# Recognizing a Strand Edge on RuvC

A phenylalanine stands out from the edge of a β-sheet in RuvC, the bacterial crossover junction endodeoxyribonuclease that resolves Holliday junctions. Its ring offers a nonpolar surface, and the backbone beneath it offers hydrogen bonds to an incoming strand. A 66-residue minibinder is modelled against this site. All structures here are computed, and computation rather than measurement also decides whether a substitution strengthens binding, weakens it or leaves it alone.

Target sequence: MRVLGIDPGSRITGYGIIEKIGNRFTHVDNGAIFTDSHDEFAIRLQKIYRGLTAVVEEYRPDAMAVEQVFLARNAQSALKLGQARGAAIVAGVNAGLPVAEYTAMQVKQAVVGYGHAGKDQVQQMVKALLGLPEIAQADASDALAVAICHANSALLRTMTGTLLQSNVRRRR

Starting binder sequence: MELSAYEFLSRQKADGVVVEPYDGDGAGFLAKLRLSNEDSSQKLIIVFPSEEERDEWIEFARERLQ

Predicted starting complex, target first:
Amino acid sequence: MRVLGIDPGSRITGYGIIEKIGNRFTHVDNGAIFTDSHDEFAIRLQKIYRGLTAVVEEYRPDAMAVEQVFLARNAQSALKLGQARGAAIVAGVNAGLPVAEYTAMQVKQAVVGYGHAGKDQVQQMVKALLGLPEIAQADASDALAVAICHANSALLRTMTGTLLQSNVRRRR
Amino acid sequence: MELSAYEFLSRQKADGVVVEPYDGDGAGFLAKLRLSNEDSSQKLIIVFPSEEERDEWIEFARERLQ
Repeated sequence: MRVLGIDPGSRITGYGIIEKIGNRFTHVDNGAIFTDSHDEFAIRLQKIYRGLTAVVEEYRPDAMAVEQVFLARNAQSALKLGQARGAAIVAGVNAGLPVAEYTAMQVKQAVVGYGHAGKDQVQQMVKALLGLPEIAQADASDALAVAICHANSALLRTMTGTLLQSNVRRRR
Repeated sequence: MELSAYEFLSRQKADGVVVEPYDGDGAGFLAKLRLSNEDSSQKLIIVFPSEEERDEWIEFARERLQ
């Protein structure tokens, strides 16, 4: 299963692509979509969409995974981040990809083994899990982490049917 | 910090730099930029409104980073 992970941002949107075969992760690619801050915001969203459309066309992933945006410090930052996230999601949906969402805690738990991990720990574990020769840029590392999170969740969901729903129901 | 693609490139200090066109059907006019240092790497995809603007930026990048 090939997963495209997204770390949304209005200035830089990180992407990471992995394959999971059995219990093994294989790195496929990573990087970021650059947007010019002098562009009108709508054009920056279009560039995110077009950049990710090219990534999807090249690598043809089976799913897109995106980190959820929670508590924003101010309303304008939250709106811009949500809009950038929306552009990324639409790129995936237009390509026919299922889109899954994960919290920061879920991502950290899946990559490091606990939900309160620091950014350095996530980056180091992403490098280790994927066998990378060097640490990827922060936005790309975060996107790879989201992809790993989904690959673990999707595998368990496939093997047990509804693991994500089962977890929610078991808590109740 | 607000940066154009030209300003971003002008501020980079990297041991390895590669820039090339990135063609995809229906995706527009793109370039790939890869920056490498001892401890890190960065890959950026940059989207331009036209082939001419993309190619001009690539020529600028190759000349500056020689």

The phenylalanine is the target's Phe34, and the binder's Phe8, Leu44 and Ile46 gather around it. The binder's third strand, through Lys43 and Ile45, pairs with the backbone of target Ala32 and Phe34. On one side, the binder's N-terminus follows the target loop bearing Asp36 and Ser37. On another, binder Tyr22, Ala27, Lys32 and Val47 meet the target helix that carries Lys47, Arg50, Ala54 and Glu58.

Each round makes two substitutions in the binder and is compared with the best design so far, from which it is built.

## The helix face and the paired strand

Round 1 puts glutamine in place of both Met1 and Ala27, and predicted binding is essentially unchanged. Position 1 gives up its backbone hydrogen bond to target Arg11 and only grazes that residue. Position 27 trades contact with target Ala54 for a backbone hydrogen bond to target Arg50. The changes may offset each other, or both may matter little. Neither is kept.

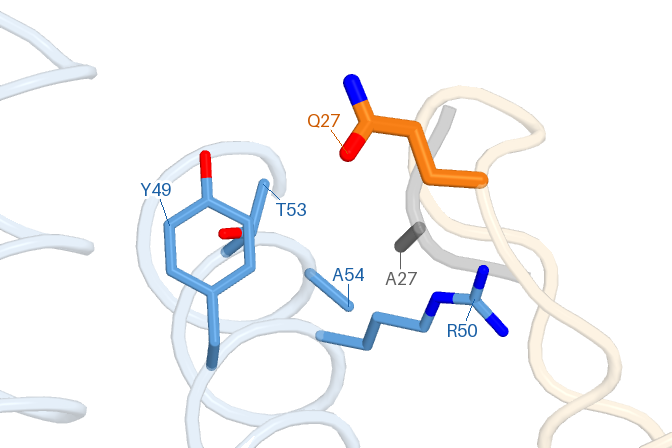
Glutamine in place of binder Ala27, with the old side chain gray, the new one orange, and target Tyr49, Arg50, Thr53 and Ala54 blue. These views use one predicted model apiece and draw its polar contacts as dashes; the text follows the consensus of the predictions, so the two can differ.

In round 2, phenylalanine in place of Ala5 and valine in place of Tyr22 are together expected to hurt. Tyr22 lies against target Ala54 and Glu58, hydrogen bonding to the backbone of the first and the side chain of the second. Valine, probably too short, holds neither. Phe5 reaches target Phe34 but loses the backbone hydrogen bond to target Asp36. Although binder Phe8 gains contact with target Ile12, binder Leu3 no longer pairs with the backbone of target Ser37.

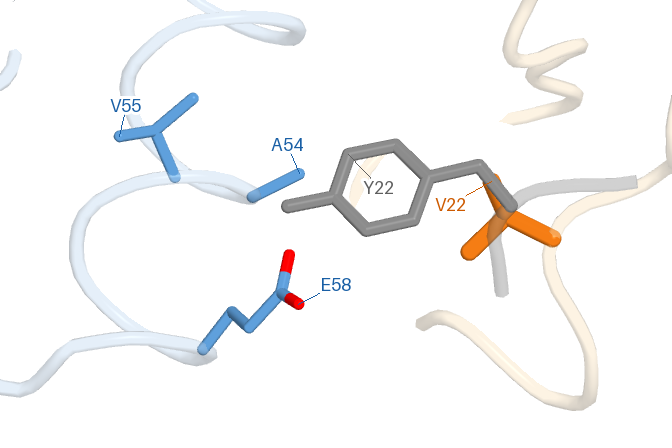
Valine in place of binder Tyr22, with target Ala54, Val55 and Glu58.

Round 3 tries isoleucine in place of Lys32 and valine in place of Ile45, a predicted loss. Beforehand, Lys32 forms a salt bridge with target Glu58, and Ile45 nestles against target Tyr15 and Ile33. The variant cannot be placed reliably on the target, so its contacts are unknown. Removing the charge and trimming the nonpolar side chain are both plausible costs.

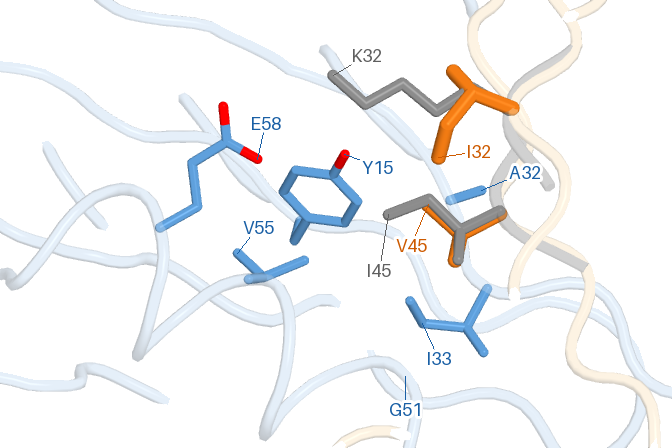
Valine in place of binder Ile45 and isoleucine in place of Lys32, with target Tyr15, Ala32, Ile33, Gly51, Val55 and Glu58.

With leucine in place of Tyr22 and arginine in place of Lys43, round 4 is predicted to destabilize the complex. Arginine preserves the salt bridge to target Asp29 and the pairing with target Ala32, though not the contact with target Gly31. Leucine still touches target Ala54, but its side chain cannot form tyrosine's hydrogen bonds. The binder's N-terminal segment also loses backbone hydrogen bonds to target Asp36 and Ser37. The starting design stands.

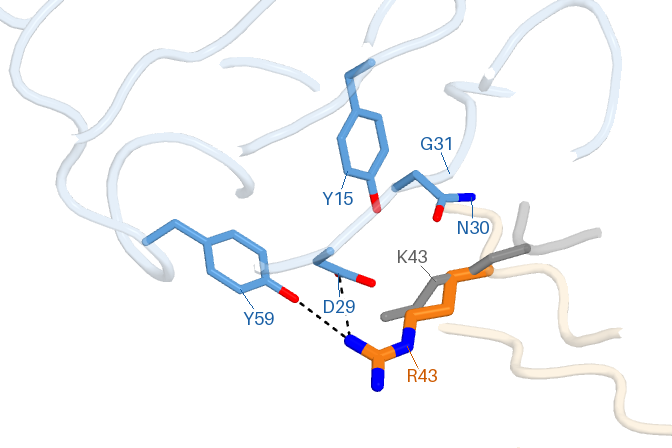
Arginine in place of binder Lys43, with target Tyr15, Asp29, Asn30, Gly31 and Tyr59.

Round 5 brings glutamine in place of Ala27 and tyrosine in place of Leu44, a predicted gain. Position 27 shifts from target Ala54 to Thr53. Position 44 keeps its contact with target Ala32 and exchanges target Phe34 for Ile12, while binder Val47 slips off target Arg50. Since Gln27 brings no evident benefit in round 1, the broad aromatic ring is the likelier contributor, although it is never tested alone. Both substitutions are carried forward.

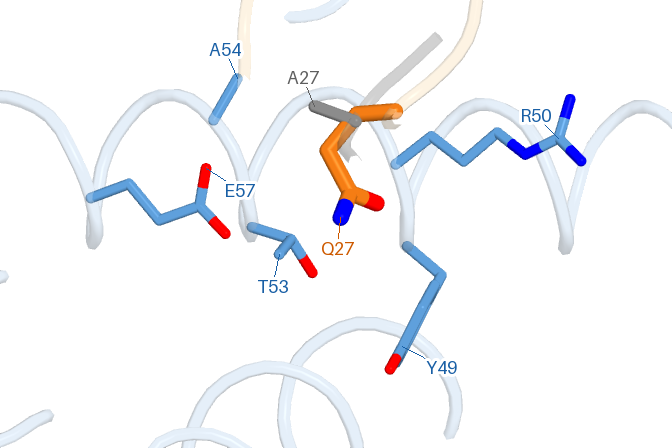
Glutamine in place of binder Ala27, with target Tyr49, Arg50, Thr53, Ala54 and Glu57.

## The rim of the interface

Methionine in place of Gln27 and proline in place of Ser40, in round 6, are expected to hurt. Methionine leaves target Thr53 and only brushes target Arg50. Ser40 makes a backbone hydrogen bond to target Glu134, whereas proline makes no lasting contact. Proline lacks an amide hydrogen and fits poorly in most strands, which may account for part of the loss.

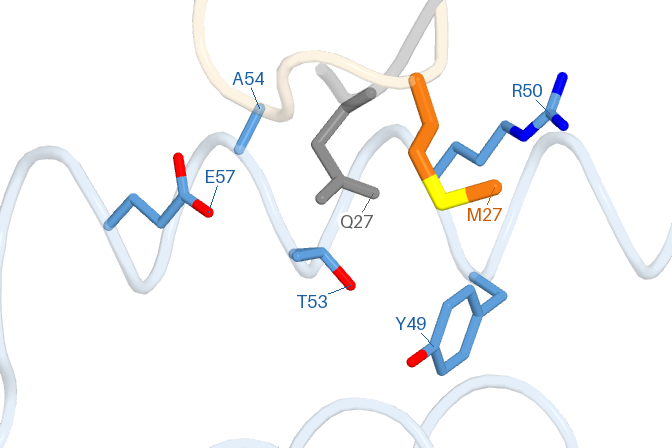
Methionine in place of binder Gln27, with target Tyr49, Arg50, Thr53, Ala54 and Glu57.

Round 7 pairs methionine in place of Gln27 with isoleucine in place of Gly28, and the result is a predicted loss. Isoleucine rests against target Arg50, which glycine hardly reaches, but Met27 gives up target Thr53 and finds no stable partner. The cost could lie there or in forcing a branched residue into a loop position suited to glycine. The round 5 design remains the best so far.

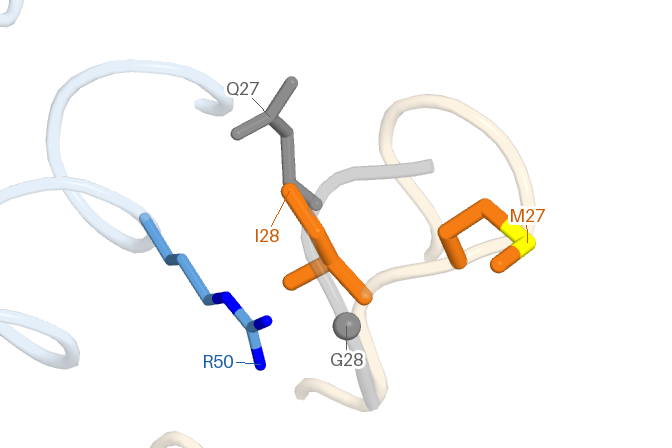
Methionine in place of binder Gln27 and isoleucine in place of Gly28, with target Arg50 and the old binder overlaid on the new pose.

Round 8 places phenylalanine in place of Glu2 and glutamine in place of Leu3, and is predicted to be neutral. Position 2 goes from leaning on target Ser37 to making a backbone hydrogen bond with it. Gln3 retains leucine's backbone hydrogen bonds to that serine and adds contact with target His38, while binder Ala5 loses its bond to target Asp36. A grip made through the main chain may explain why such different side chains are tolerated. The pair is not adopted.

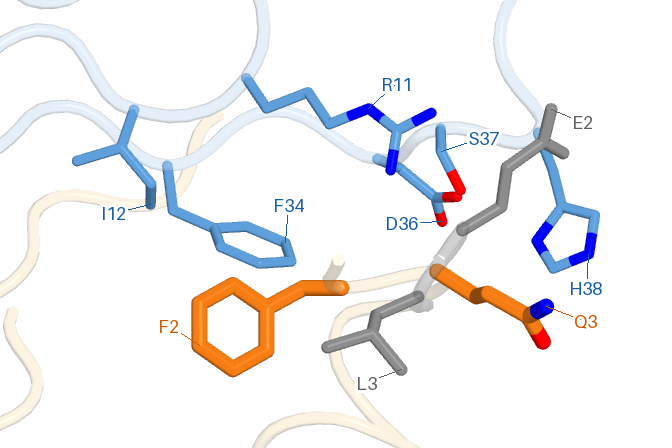
Glutamine in place of binder Leu3 and phenylalanine in place of Glu2, with target Arg11, Ile12, Phe34, Asp36, Ser37 and His38.

## Along the third strand and its flanks

In round 9, alanine in place of Tyr22 and histidine in place of Lys43 are predicted to destabilize the complex. Alanine loses tyrosine's hold on target Ala54 and Glu58. Histidine maintains the strand pairing and hydrogen bonds to target Asp29 and the backbone of target Asn30, but the salt bridge is gone, as expected of a mostly uncharged ring. Either loss could outweigh a new contact between binder Gln27 and target Arg50.

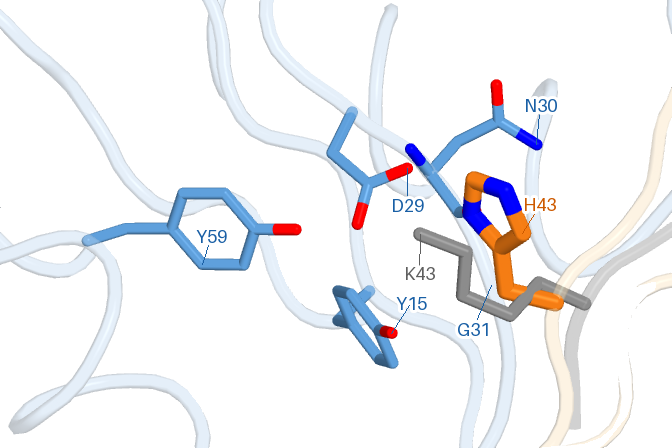
Histidine in place of binder Lys43, with target Tyr15, Asp29, Asn30, Gly31 and Tyr59.

Leucine in place of Ser4 and methionine in place of Ile45 give a predicted loss in round 10. Leucine spreads over target Phe34, Asp36, Ser37 and His38, a surface that serine only skims, yet binder Glu2 and Leu3 lose their hold on target Ser37. Methionine preserves the strand pairing and the contact with target Ile33 but exchanges target Tyr15 for Gly51. Taken with round 3, this suggests that isoleucine's length and branching may both matter.

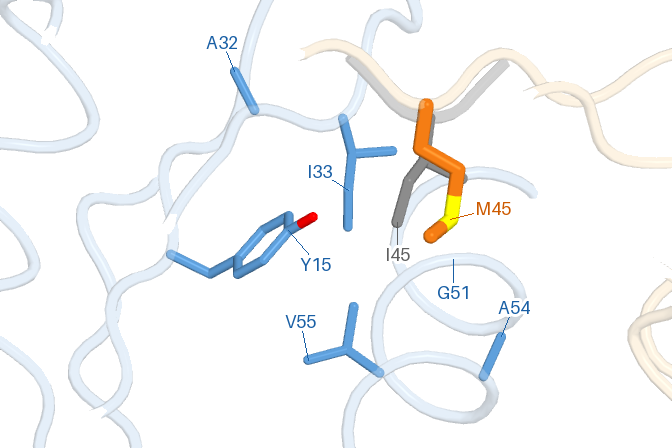
Methionine in place of binder Ile45, with target Tyr15, Ala32, Ile33, Gly51, Ala54 and Val55.

Round 11, with leucine in place of Phe8 and aspartate in place of Pro49, is expected to help. Leucine sits against target Phe34 as phenylalanine does. Where proline has no persistent contact, aspartate forms a salt bridge with target Lys47, an attraction that seems to outweigh the nearby negative charge of target Asp39. Binder Gln27 also gains contact and a backbone hydrogen bond with target Arg50, and binder Tyr44 reaches target Phe34. This becomes the best design so far.

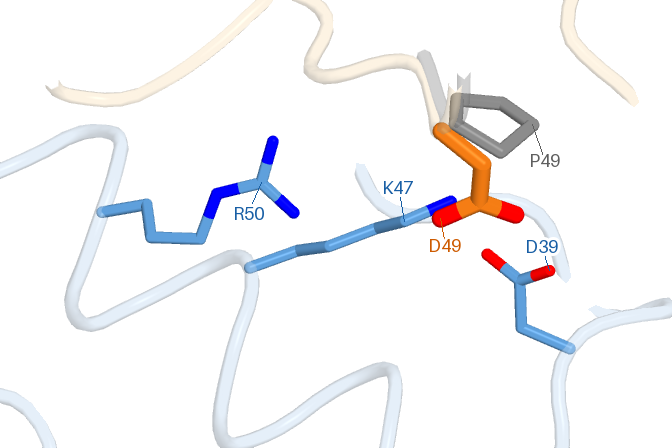
Aspartate in place of binder Pro49, with target Asp39, Lys47 and Arg50.

## The N-terminus and the Ser37 loop

Round 12 introduces asparagine in place of Glu2 and threonine in place of Ser4, for a predicted loss. The old side chains make only glancing contact. Both new ones lie against target Asp36, and threonine also touches target Phe34 and hydrogen bonds to target Asp36 and the Ser37 backbone. Further contacts appear elsewhere, but binder Leu3 and Ala5 lose their backbone hydrogen bonds to the target loop. The additions apparently do not repay that disruption.

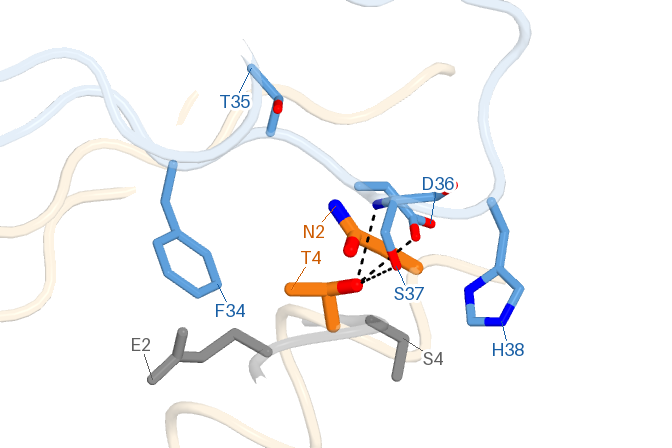
Threonine in place of binder Ser4 and asparagine in place of Glu2, with target Phe34, Thr35, Asp36, Ser37 and His38.

In round 13, glutamine in place of Leu3 and alanine in place of Tyr44 are expected to hurt severely. Tyrosine spans target Ile12, Ala32 and Phe34, whereas alanine touches only the last. Position 3 releases target Ser37, binder Ala5 and Gln27 lose their bonds to target Asp36 and Arg50 respectively, and binder Glu2 approaches the like charge of target Asp36. Because Gln3 is tolerated in round 8, the missing ring is the stronger suspect, though the surrounding sequence differs.

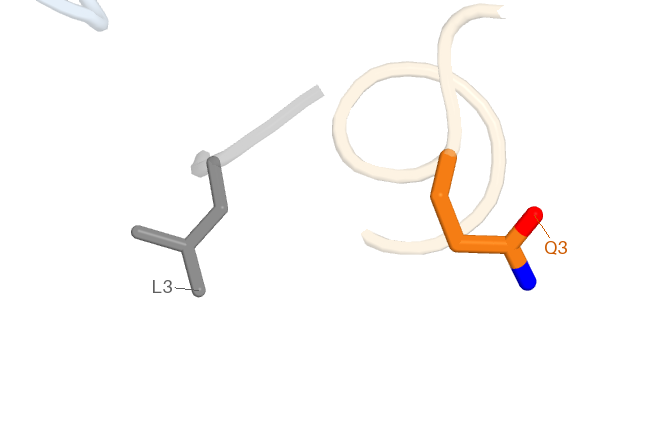
Glutamine in place of binder Leu3, with the old binder overlaid on the new pose and no target residue near enough to draw.

## Between Phe34 and the helix

Round 14 puts phenylalanine back in place of Leu8 and arginine in place of Tyr22, and is predicted to stabilize the complex. Position 8 stays against target Phe34. Unlike valine, leucine and alanine, arginine retains both the contact with target Ala54 and the hydrogen bond to its backbone. Its charge may suit the nearby target Glu57 and Glu58, but no salt bridge appears, and tyrosine's contacts with the latter are lost.

Elsewhere, binder Ser4 meets target His38 and binder Ser40 bonds to target Glu134, while binder Tyr44 leaves target Phe34 and binder Phe48 loses a backbone hydrogen bond to target Arg50. These mixed changes do not clearly explain the gain. Both substitutions are kept.

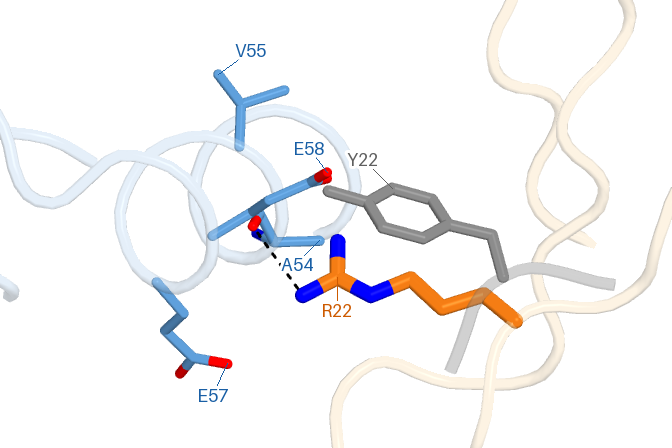
Arginine in place of binder Tyr22, with target Ala54, Val55, Glu57 and Glu58.

Asparagine in place of both Glu2 and Ser4 makes round 15 a predicted loss. In the best design so far, Glu2 forms a salt bridge with target Arg44, and Ser4 touches target His38 and makes a backbone hydrogen bond to target Ser37. The uncharged Asn2 merely rests on that serine, Asn4 scarcely meets the loop, and binder Ala5 loses its bond to target Asp36. A looser N-terminus is the likely cause.

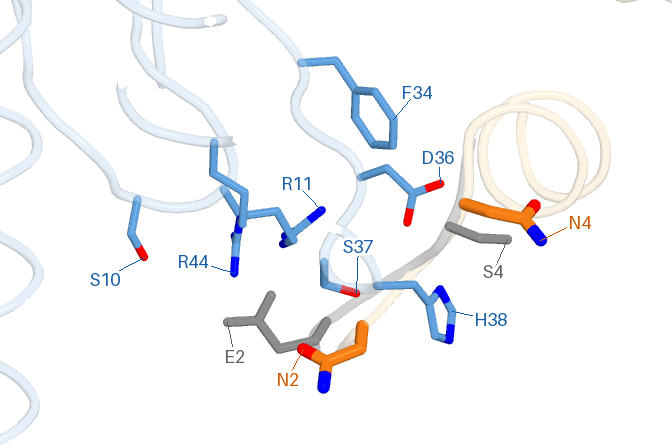
Asparagine in place of binder Ser4 and Glu2, with target Ser10, Arg11, Phe34, Asp36, Ser37, His38 and Arg44.

Round 16 tests methionine in place of Ala5 and aspartate in place of Gln27, a pair that is expected to hurt. Methionine keeps the backbone hydrogen bond to target Asp36 and adds contact with target Phe34 and Asp36, but neighboring binder Ser4 lets go of target Ser37 and His38. The shorter Asp27 exchanges target Thr53 for a backbone hydrogen bond to target Arg50. Crowding near the loop may contribute, as may the change at the helix.

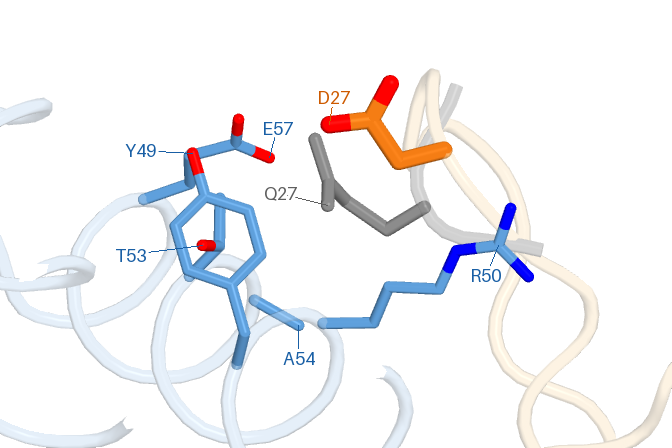
Aspartate in place of binder Gln27, with target Tyr49, Arg50, Thr53, Ala54 and Glu57.

Glutamate in place of Ala5 and tryptophan in place of Ile46 bring a large predicted loss in round 17. Where alanine makes a backbone hydrogen bond to target Asp36, glutamate confronts it with a like charge. Tryptophan still meets target Phe34, but the binder shifts on the target. Despite some new contacts, binder Glu2 loses its salt bridge to target Arg44, and binder Leu3 its bonds to target Ser37. Repulsion, bulk or both could drive the movement.

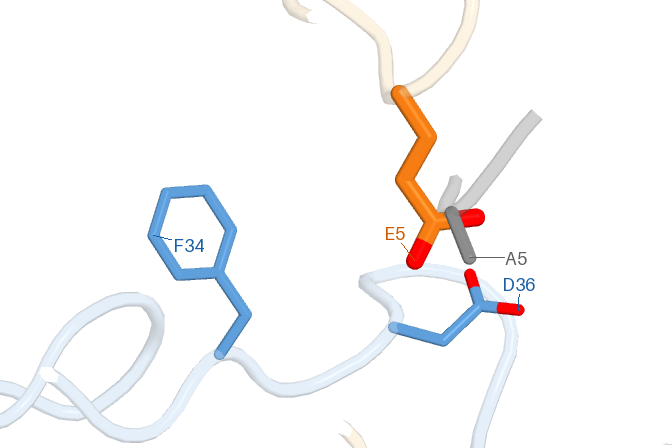
Glutamate in place of binder Ala5, with target Phe34 and Asp36.

In round 18, tyrosine in place of Ala5 and tryptophan in place of Val47 are predicted to destabilize the complex greatly. Before the change, Ala5 bonds to target Asp36, and Val47 fits against target Lys47 and Arg50 with a backbone hydrogen bond to the lysine. No dependable arrangement emerges for the variant, so it is only an inference that one or both rings lack room.

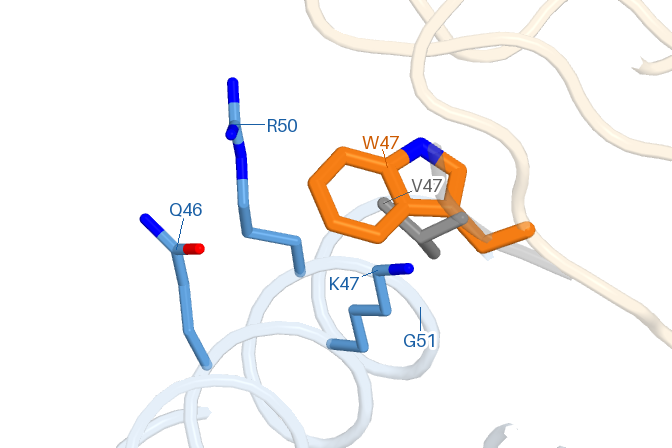
Tryptophan in place of binder Val47, with target Gln46, Lys47, Arg50 and Gly51.

## The interface as a whole

The best design overall comes from round 14 and is predicted to bind far better than the start. It carries arginine in place of Tyr22, glutamine in place of Ala27, tyrosine in place of Leu44 and aspartate in place of Pro49, and its interface is modelled with confidence.

Final binder sequence: MELSAYEFLSRQKADGVVVEPRDGDGQGFLAKLRLSNEDSSQKYIIVFDSEEERDEWIEFARERLQ

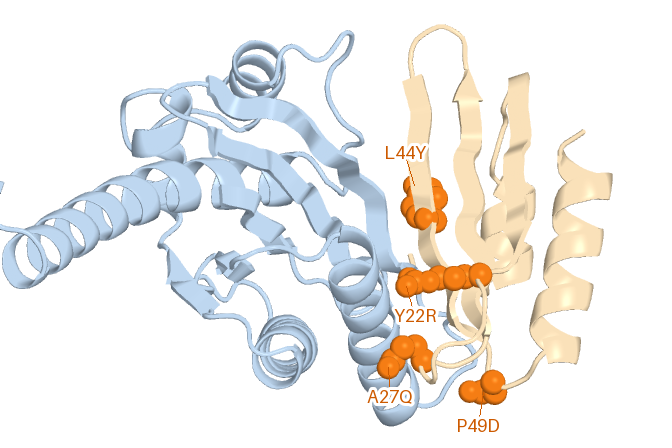
The whole final complex, with the target pale blue, the binder pale orange and the side chains that differ from the start as orange spheres.

Because substitutions come in pairs, preferences at single positions remain inferences. The predictions favor a binder strand paired with target Ala32 and Phe34. Along it they favor a positive charge at position 43 for target Asp29, isoleucine at 45 for target Tyr15 and Ile33, and compact branched residues at 46 and 47. Tyrosine suits position 44, where in the final model it covers target Ala32 and hydrogen bonds to target Asp139. Either phenylalanine or leucine at binder position 8 can meet target Phe34.

Toward the helix, the favored binder has a long hydrogen bond donor at 22 for the backbone of target Ala54, glutamine at 27 near target Thr53, lysine at 32 for target Glu58 and aspartate at 49 for target Lys47. Its small Ser4 and Ala5 appear to let the N-terminal backbone lie along the target's Ser37 loop. The predictions disfavor designs with aliphatic residues at binder position 22, proline at 40, alanine at 44, tryptophan at 46 or 47, or bulk or negative charge at 5, and designs that gain side-chain contacts at the expense of backbone hydrogen bonds to target Ser37.